A phenylalanine on one of the target's helices, together with several nearby leucines, gives this binding site a hydrophobic patch amid charged side chains. The target is a PqqD family protein from Thermodesulfobacteriota, and the binder is a nanobody.

Target sequence: MLFRKKTPATPSPQDRRHALACIPVRNPEVEDEMQENGELRLSWPVEVRPWFQGVFKRFSLQQNAVITRKLQLDILGMTVWKLVDGEKSVGEIVTAFQELYQLEQREAEIAVTSFFKELGRRGLVAMRSPGE

Starting nanobody: EVQLVESGGGVVQPGGSLRLSCAASGSISNFVLMYWYRQAAGIERELIATIDSYDITWYVDSVKGRFTISRDNSENTMYLQMNSLRAEDTGLYYCAAFIIRRFRYWRYWGQGTLVTVSS

Structure prediction before any mutation:
Amino acid sequence: MLFRKKTPATPSPQDRRHALACIPVRNPEVEDEMQENGELRLSWPVEVRPWFQGVFKRFSLQQNAVITRKLQLDILGMTVWKLVDGEKSVGEIVTAFQELYQLEQREAEIAVTSFFKELGRRGLVAMRSPGE
Amino acid sequence: EVQLVESGGGVVQPGGSLRLSCAASGSISNFVLMYWYRQAAGIERELIATIDSYDITWYVDSVKGRFTISRDNSENTMYLQMNSLRAEDTGLYYCAAFIIRRFRYWRYWGQGTLVTVSS
Repeated sequence: MLFRKKTPATPSPQDRRHALACIPVRNPEVEDEMQENGELRLSWPVEVRPWFQGVFKRFSLQQNAVITRKLQLDILGMTVWKLVDGEKSVGEIVTAFQELYQLEQREAEIAVTSFFKELGRRGLVAMRSPGE
Repeated sequence: EVQLVESGGGVVQPGGSLRLSCAASGSISNFVLMYWYRQAAGIERELIATIDSYDITWYVDSVKGRFTISRDNSENTMYLQMNSLRAEDTGLYYCAAFIIRRFRYWRYWGQGTLVTVSS
């Protein structure tokens, strides 16, 4: 069985400019802890999805609808996390990351935006539009 | 680990055409950026063309309209079609690839293929 990967929709130049102008903000419920191996562990609470909550209530199981998720960040992920200060835009973080790791501009942009997609998917950061 | 091998370089007259290939040892469908550099004797490498995972291309002004970057995921190969070649296009041409997985990236380089444009 051969599975073809469909190309995602092409982002517009306006979408790119908007994304770079956004300001990432950390989820304030995230706790971080430096590990002995030099990596950073993030921990945060996550609520159980509504359908799971309904099942638990019906069976009379008294469980809180909150679990703790964890993510281990190595040096690169930790660097991006530490650059999130609620003031720098994604574009400014790209520039800082580019200088630290001697990347081409496009490489740094793709890497940093990919890292923020991973962080955002997990609820670890949110984006604020400039001028709000 | 990914290996990139360029081929298709050679000697060509001004105004001629040449097609370079960059074969990857594995699937290129996961590459977020692939690119060509060139280096003439005694000068720094010059980025000349890129193609991303959306097939959006970029070209340096000196090759725009003459060179076309493309890729074929089924053959795990990227190409550079070079038309209307000029003496100043002479140099060693390298391909490269940039791969991201979660919070890691890797950059791989080929060894280069020589293009000589002379009458």

Every verdict on binding here comes from scoring the interface of a predicted structure, so neither structures nor outcomes are measured. Residues are numbered sequentially along each chain, not by an antibody scheme. Each mutant is made from and compared with the baseline, the best design so far.

Problem: Tyr54, in the binder's CDR2 loop, rests against Thr10 and Pro11 in a loop of the target. What happens with leucine in place of Tyr54?

Solution: This replacement is expected to hurt badly, and tyrosine stays. The mutant cannot be placed on the target with confidence, leaving no reliable contacts to read. Perhaps a branched aliphatic side chain fits this loop less well than a flat one.

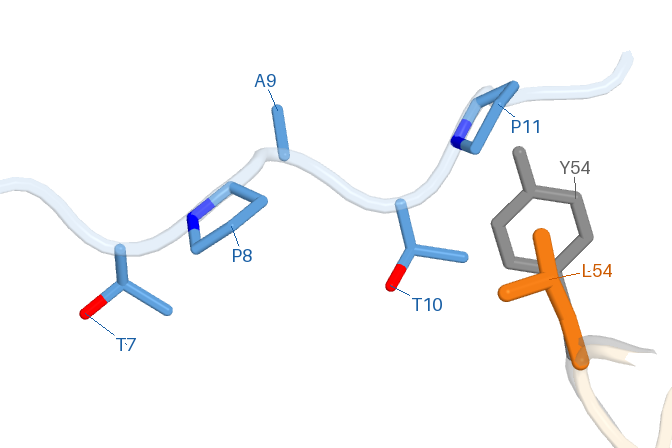
Leucine (orange) in place of binder Tyr54 (gray), with target residues Thr7 through Pro11 in blue. Each close-up shows one of several predicted models, with close polar atoms joined by dashes; only those that persist from model to model count as bonds in the text.

Problem: Isoleucine branches closer to the backbone than leucine does. How does isoleucine in place of binder Tyr54 fare beside target Thr10 and Pro11?

Solution: It too is computed to be strongly unfavorable. The complex is again uncertain, which suggests that hydrophobic character alone does not satisfy this position.

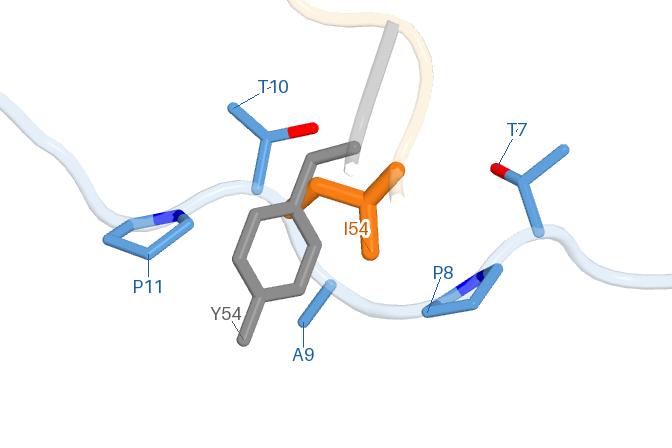
Isoleucine in place of binder Tyr54, beside target Thr7 through Pro11.

Problem: Arg102, in the binder's CDR3, lies close to another positive charge, target Arg122. What follows from aspartate in place of Arg102?

Solution: The reversal is expected to hurt, so the baseline stands. No dependable arrangement of the two proteins emerges, and with it no evidence of a new salt bridge. Charge is apparently only part of what matters here.

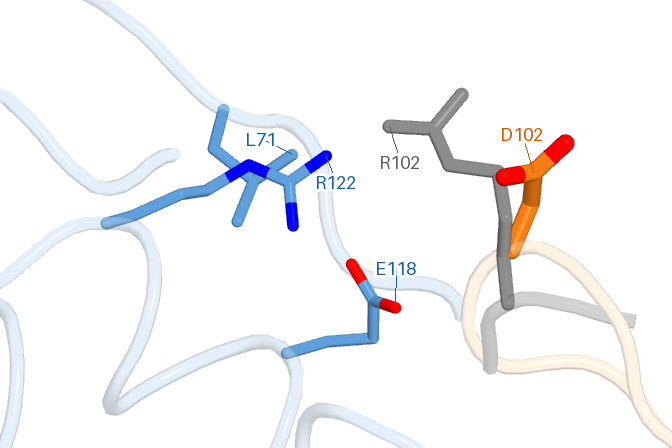
Aspartate in place of binder Arg102, near target Leu71, Glu118 and Arg122.

Problem: Binder Arg107, also in CDR3, forms a salt bridge with Glu107 on a target helix. What does asparagine in place of Arg107 do?

Solution: The computed effect is highly unfavorable, and the binder's position becomes doubtful. Asparagine is short and neutral, so loss of the charge pair is the likely cause.

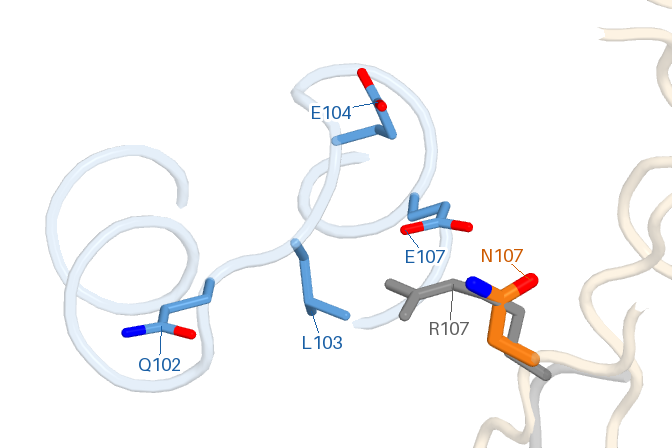
Asparagine in place of binder Arg107, laid onto the earlier design's pose near target Glu104 and Glu107.

Problem: Leu33, in the binder's CDR1, lies against Arg106 and Ile110 on that same target helix. How does phenylalanine in place of Leu33 compare?

Solution: Phenylalanine is expected to hurt considerably, and leucine is kept. The prediction settles on no trustworthy binding geometry. A rigid ring may be too bulky for the space against the helix.

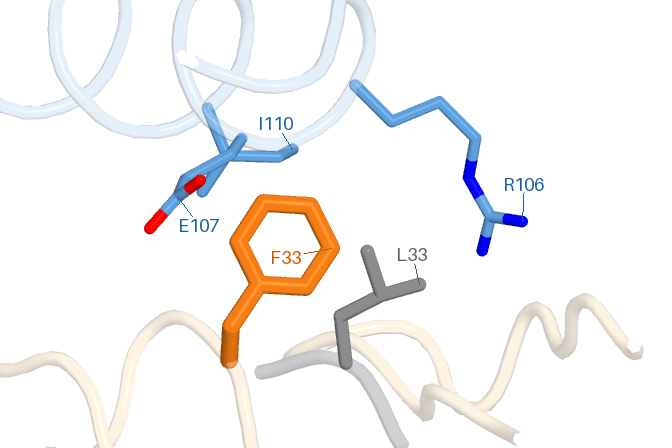
Phenylalanine in place of binder Leu33, with target Arg106, Glu107 and Ile110.

Problem: Binder Arg102 still sits near target Arg122. What comes of glycine in place of Arg102, which removes the side chain altogether?

Solution: This is expected to help, and the mutant becomes the baseline. Gly102 only grazes target Phe115 and Glu118. Relief of charge repulsion may contribute, but aspartate also removes the positive charge and fares poorly, so glycine's small size or backbone freedom probably matters too.

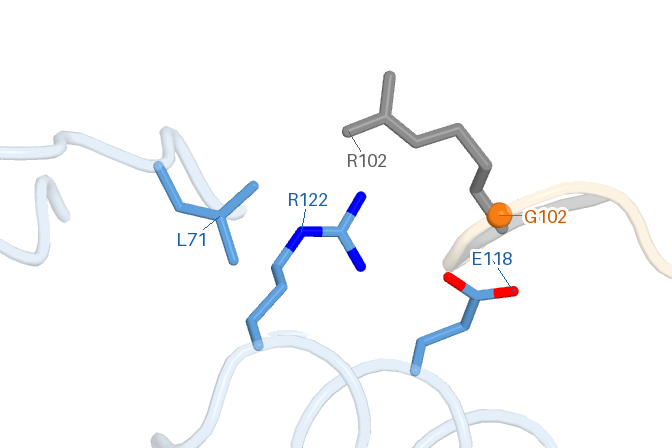
Glycine in place of binder Arg102, near target Leu71, Glu118 and Arg122.

Problem: Return to the salt bridge between binder Arg107 and target Glu107. What is the effect of glutamate in place of Arg107?

Solution: The replacement is computed to be very unfavorable, and arginine remains. Although the modelled complex is too uncertain to inspect, the chemistry suggests a reason: an attraction is lost, and a negative charge arrives beside an acidic target residue.

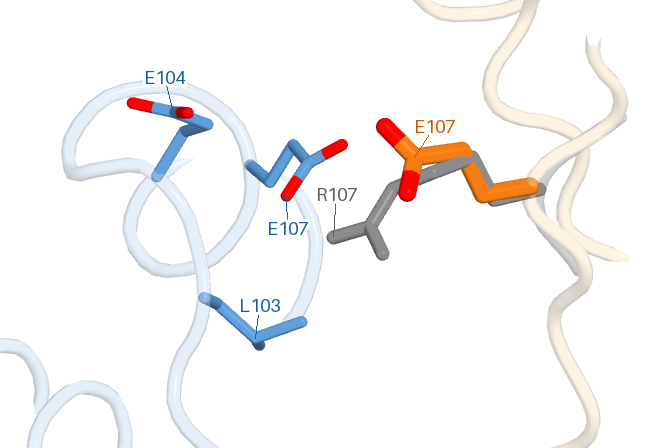
Glutamate in place of binder Arg107, overlaid on the earlier design's pose with target Leu103, Glu104 and Glu107.

Problem: Phe103, in the binder's CDR3, nestles among target Leu71, Leu73, Gly77, Phe115, Glu118 and Leu119, where strand and helix residues meet. What about valine in place of Phe103?

Solution: Valine is expected to hurt severely. The nanobody has no well-defined placement, plausibly because so short a side chain cannot span this largely hydrophobic pocket.

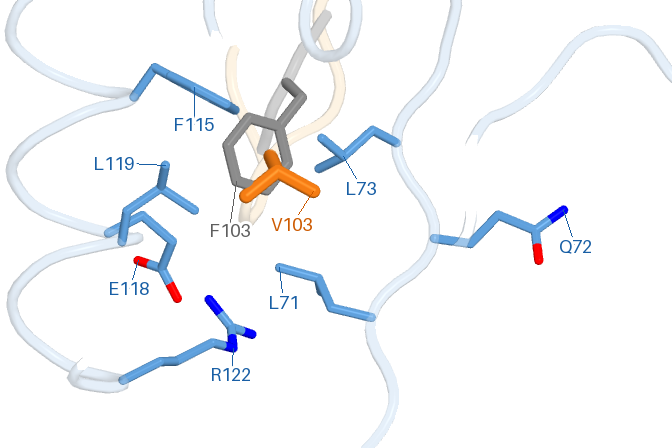
Valine in place of binder Phe103, with target residues including Leu71, Leu73, Phe115 and Leu119.

Problem: Methionine is longer than valine, and flexible. How does methionine in place of binder Phe103 do in the same pocket?

Solution: It is also computed to be strongly unfavorable, so phenylalanine stays. Once more the predicted docking is unreliable. A thin, mobile chain presumably cannot supply the broad, rigid surface of a ring.

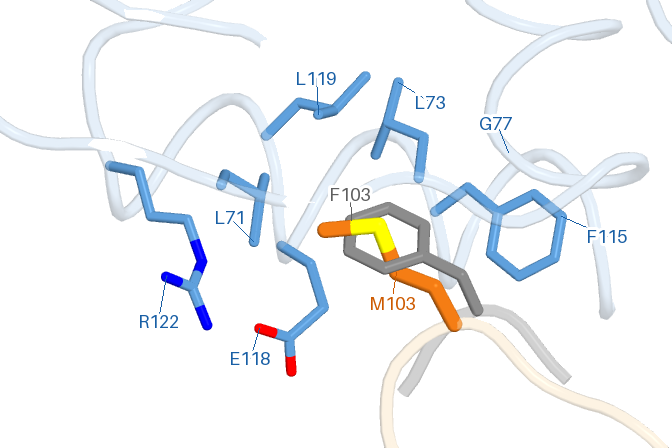
Methionine in place of binder Phe103, among target Leu71, Leu73, Gly77, Phe115 and Leu119.

Problem: Val32, in the binder's CDR1, makes a hydrophobic contact with target Ile110. What should we expect from aspartate in place of Val32?

Solution: Aspartate is computed to be favorable, and it joins Gly102 in the baseline. Asp32 only brushes Ile110, while binder Ile56 regains a contact with target Thr10. These contacts do not readily explain the gain. The position may be exposed enough to suit a small, well-hydrated side chain.

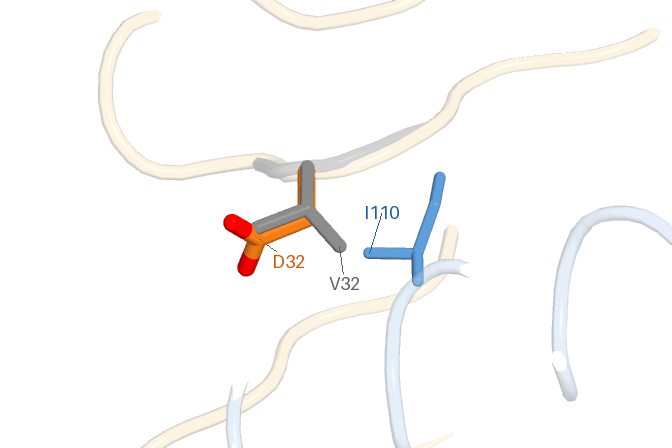
Aspartate in place of binder Val32, beside target Ile110.

Problem: Binder Phe103 reaches target Leu71, Leu73 and Gly77 on one side, and Phe115, Glu118 and Leu119 on the other. Where does leucine in place of Phe103 leave the design?

Solution: It is expected to hurt greatly and is not carried forward. Leucine keeps the contacts with Phe115, Glu118 and Leu119 but loses those with Leu71, Leu73 and Gly77. Taken with valine and methionine, this suggests that the ring's value lies in bridging both sides of the pocket.

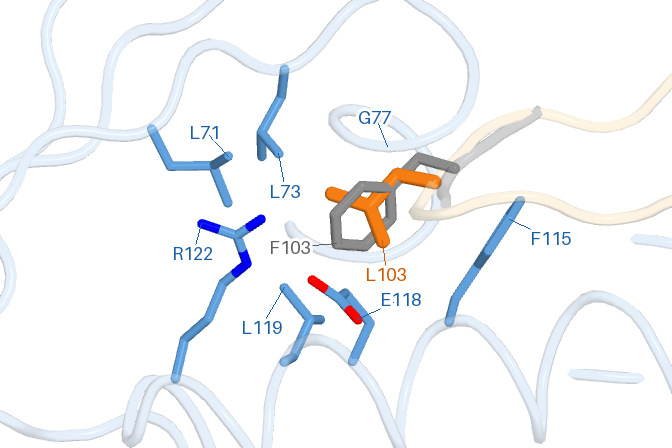
Leucine in place of binder Phe103, with target Leu71, Leu73, Gly77, Phe115, Glu118 and Leu119.

Problem: Binder Tyr54 still lies along target Thr10 and Pro11. What does phenylalanine in place of Tyr54, removing only the hydroxyl, do?

Solution: The computed effect is about neutral, and the baseline keeps tyrosine. Phenylalanine touches the same target residues, so the hydroxyl seems to add little.

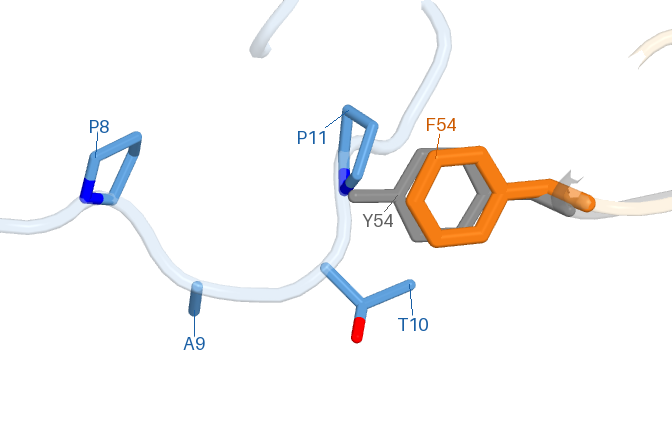
Phenylalanine in place of binder Tyr54, beside target Pro8 through Pro11.

Problem: Binder Gly102 makes only glancing contact with target Phe115 and Glu118. How does the design respond to valine in place of Gly102?

Solution: Valine is computed to be highly unfavorable, and glycine is retained. The new side chain finds no consistent partner on the target. Its branching may restrict the backbone immediately before binder Phe103, which would fit glycine's advantage over arginine and aspartate as well.

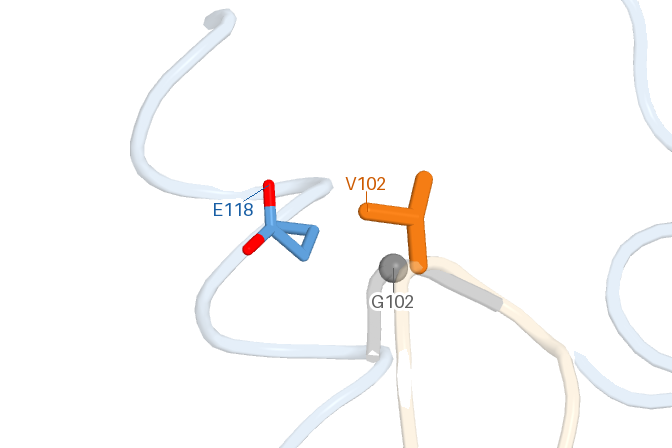
Valine in place of binder Gly102, near target Glu118.

Problem: Ile100, in the binder's CDR3, sits on a helical face formed by target Ile110, Ala111, Ser114 and Phe115. What results from valine in place of Ile100?

Solution: Trimming this one carbon is expected to help, and Val100 enters the baseline with Asp32 and Gly102. Valine keeps all those contacts, and binder Asp32 now settles against target Ile110. The smaller side chain may let the binder seat more snugly on the helix.

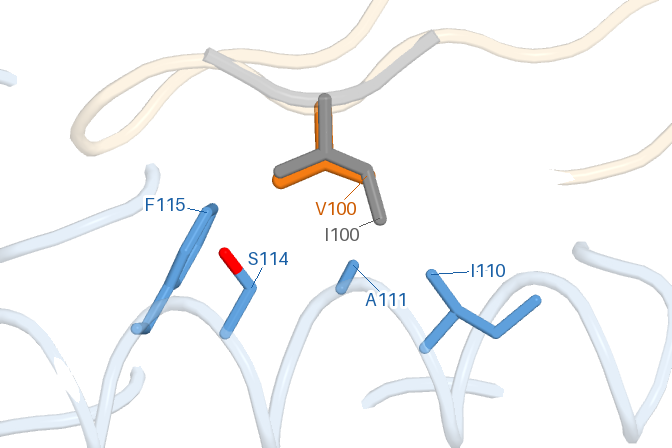
Valine in place of binder Ile100, against target Ile110, Ala111, Ser114 and Phe115.

Problem: Binder Arg107 remains paired with target Glu107. What happens with lysine in place of Arg107?

Solution: Lysine is expected to make little difference, so arginine stays. The salt bridge survives. Elsewhere, binder Phe98 trades target Ala111 for Ile110, and binder Leu47 loses contact with target Glu104. Set beside asparagine and glutamate, this result points to positive charge as the feature that counts.

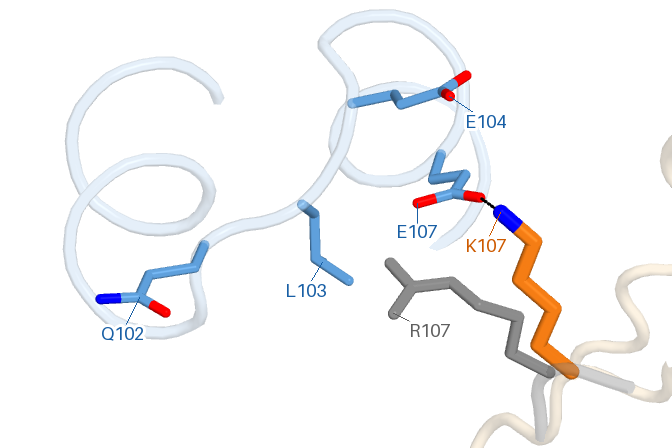
Lysine in place of binder Arg107, with target Gln102, Leu103, Glu104 and Glu107.

Problem: In the present baseline, binder Tyr54 touches target Ala9, Thr10 and Pro11. How does asparagine in place of Tyr54 compare?

Solution: It is computed to be roughly neutral, and the baseline is unchanged. Asparagine touches only Pro11, so the extent of contact does not explain the result. Its amide is flat, like the aromatic rings and unlike leucine or isoleucine. Shape may be the link, though those aliphatic mutants come from an earlier baseline.

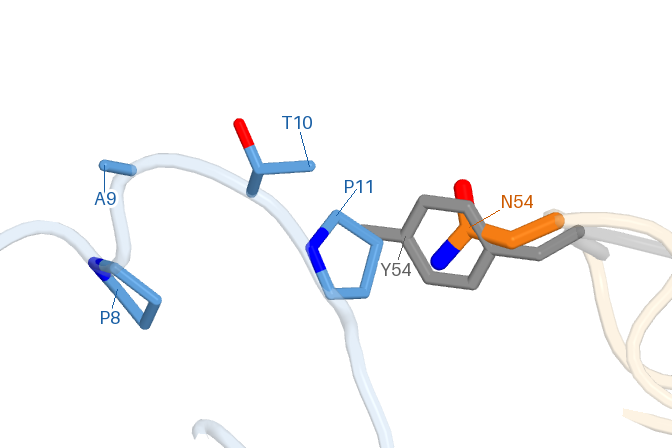
Asparagine in place of binder Tyr54, beside target Pro8 through Pro11.

Problem: Binder Asp32 now rests on target Ile110. What does isoleucine in place of Asp32 bring?

Solution: This replacement is expected to hurt a great deal, and aspartate stays. Ile32 still meets Ile110, but binder Val100 loses its contact with that residue. Binder Leu47 and Tyr54 also part from target Glu104 and Ala9, respectively. The bulkier side chain may nudge the binder out of position, consistent with aspartate outranking valine here too.

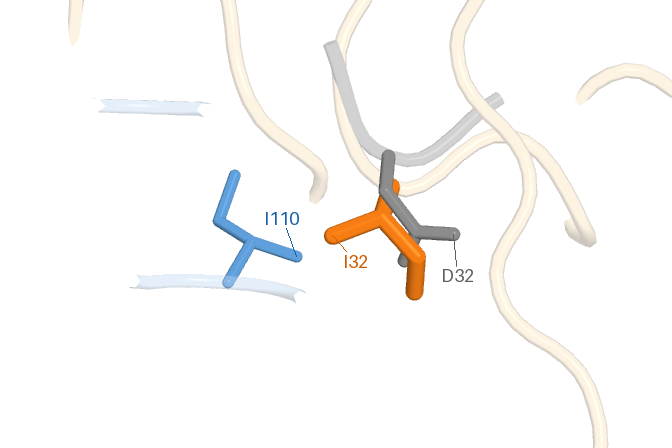
Isoleucine in place of binder Asp32, beside target Ile110.

The best design overall has aspartate in place of Val32, valine in place of Ile100 and glycine in place of Arg102. Together they are computed to be strongly favorable relative to the start, and the interface is predicted with confidence.

Final nanobody: EVQLVESGGGVVQPGGSLRLSCAASGSISNFDLMYWYRQAAGIERELIATIDSYDITWYVDSVKGRFTISRDNSENTMYLQMNSLRAEDTGLYYCAAFIVRGFRYWRYWGQGTLVTVSS

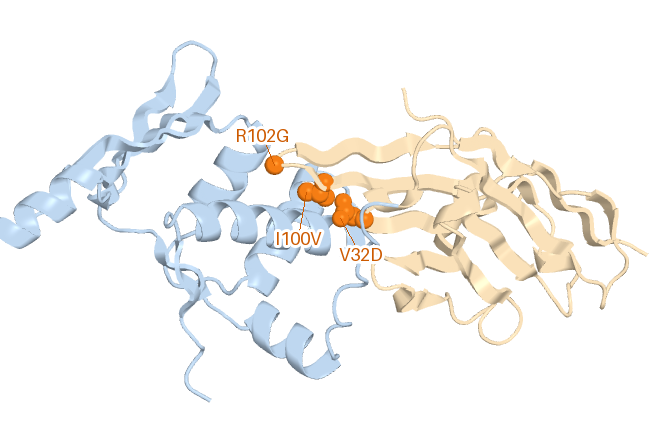
The final complex, with the target pale blue, the binder pale orange and the side chains that differ from the start as orange spheres.

What, then, does this target want from a binder? The predictions favor phenylalanine at binder position 103, spanning the pocket from target Leu71 and Leu73 to Phe115 and Leu119, and arginine or lysine at binder position 107, paired with target Glu107. Around these they favor modest size in the binder: glycine at 102, valine at 100, aspartate at 32 and leucine at 33. Position 54 accepts tyrosine, phenylalanine or asparagine.

Other modelled contacts are untested by replacement. Binder Tyr35 and Tyr37 hydrogen-bond to target Glu107 and Glu104, and binder Asp52 and Arg104 form salt bridges with target Arg106 and Asp74, respectively. Binder Tyr105 lies against target Leu76, Phe97 and Leu103.

On the binder, the predictions disfavor giving up the ring at 103 or the positive charge at 107, placing arginine, aspartate or valine at 102, and using leucine or isoleucine at 54. They also count against added hydrophobic bulk at 32 and 33, even beside a target residue as nonpolar as Ile110.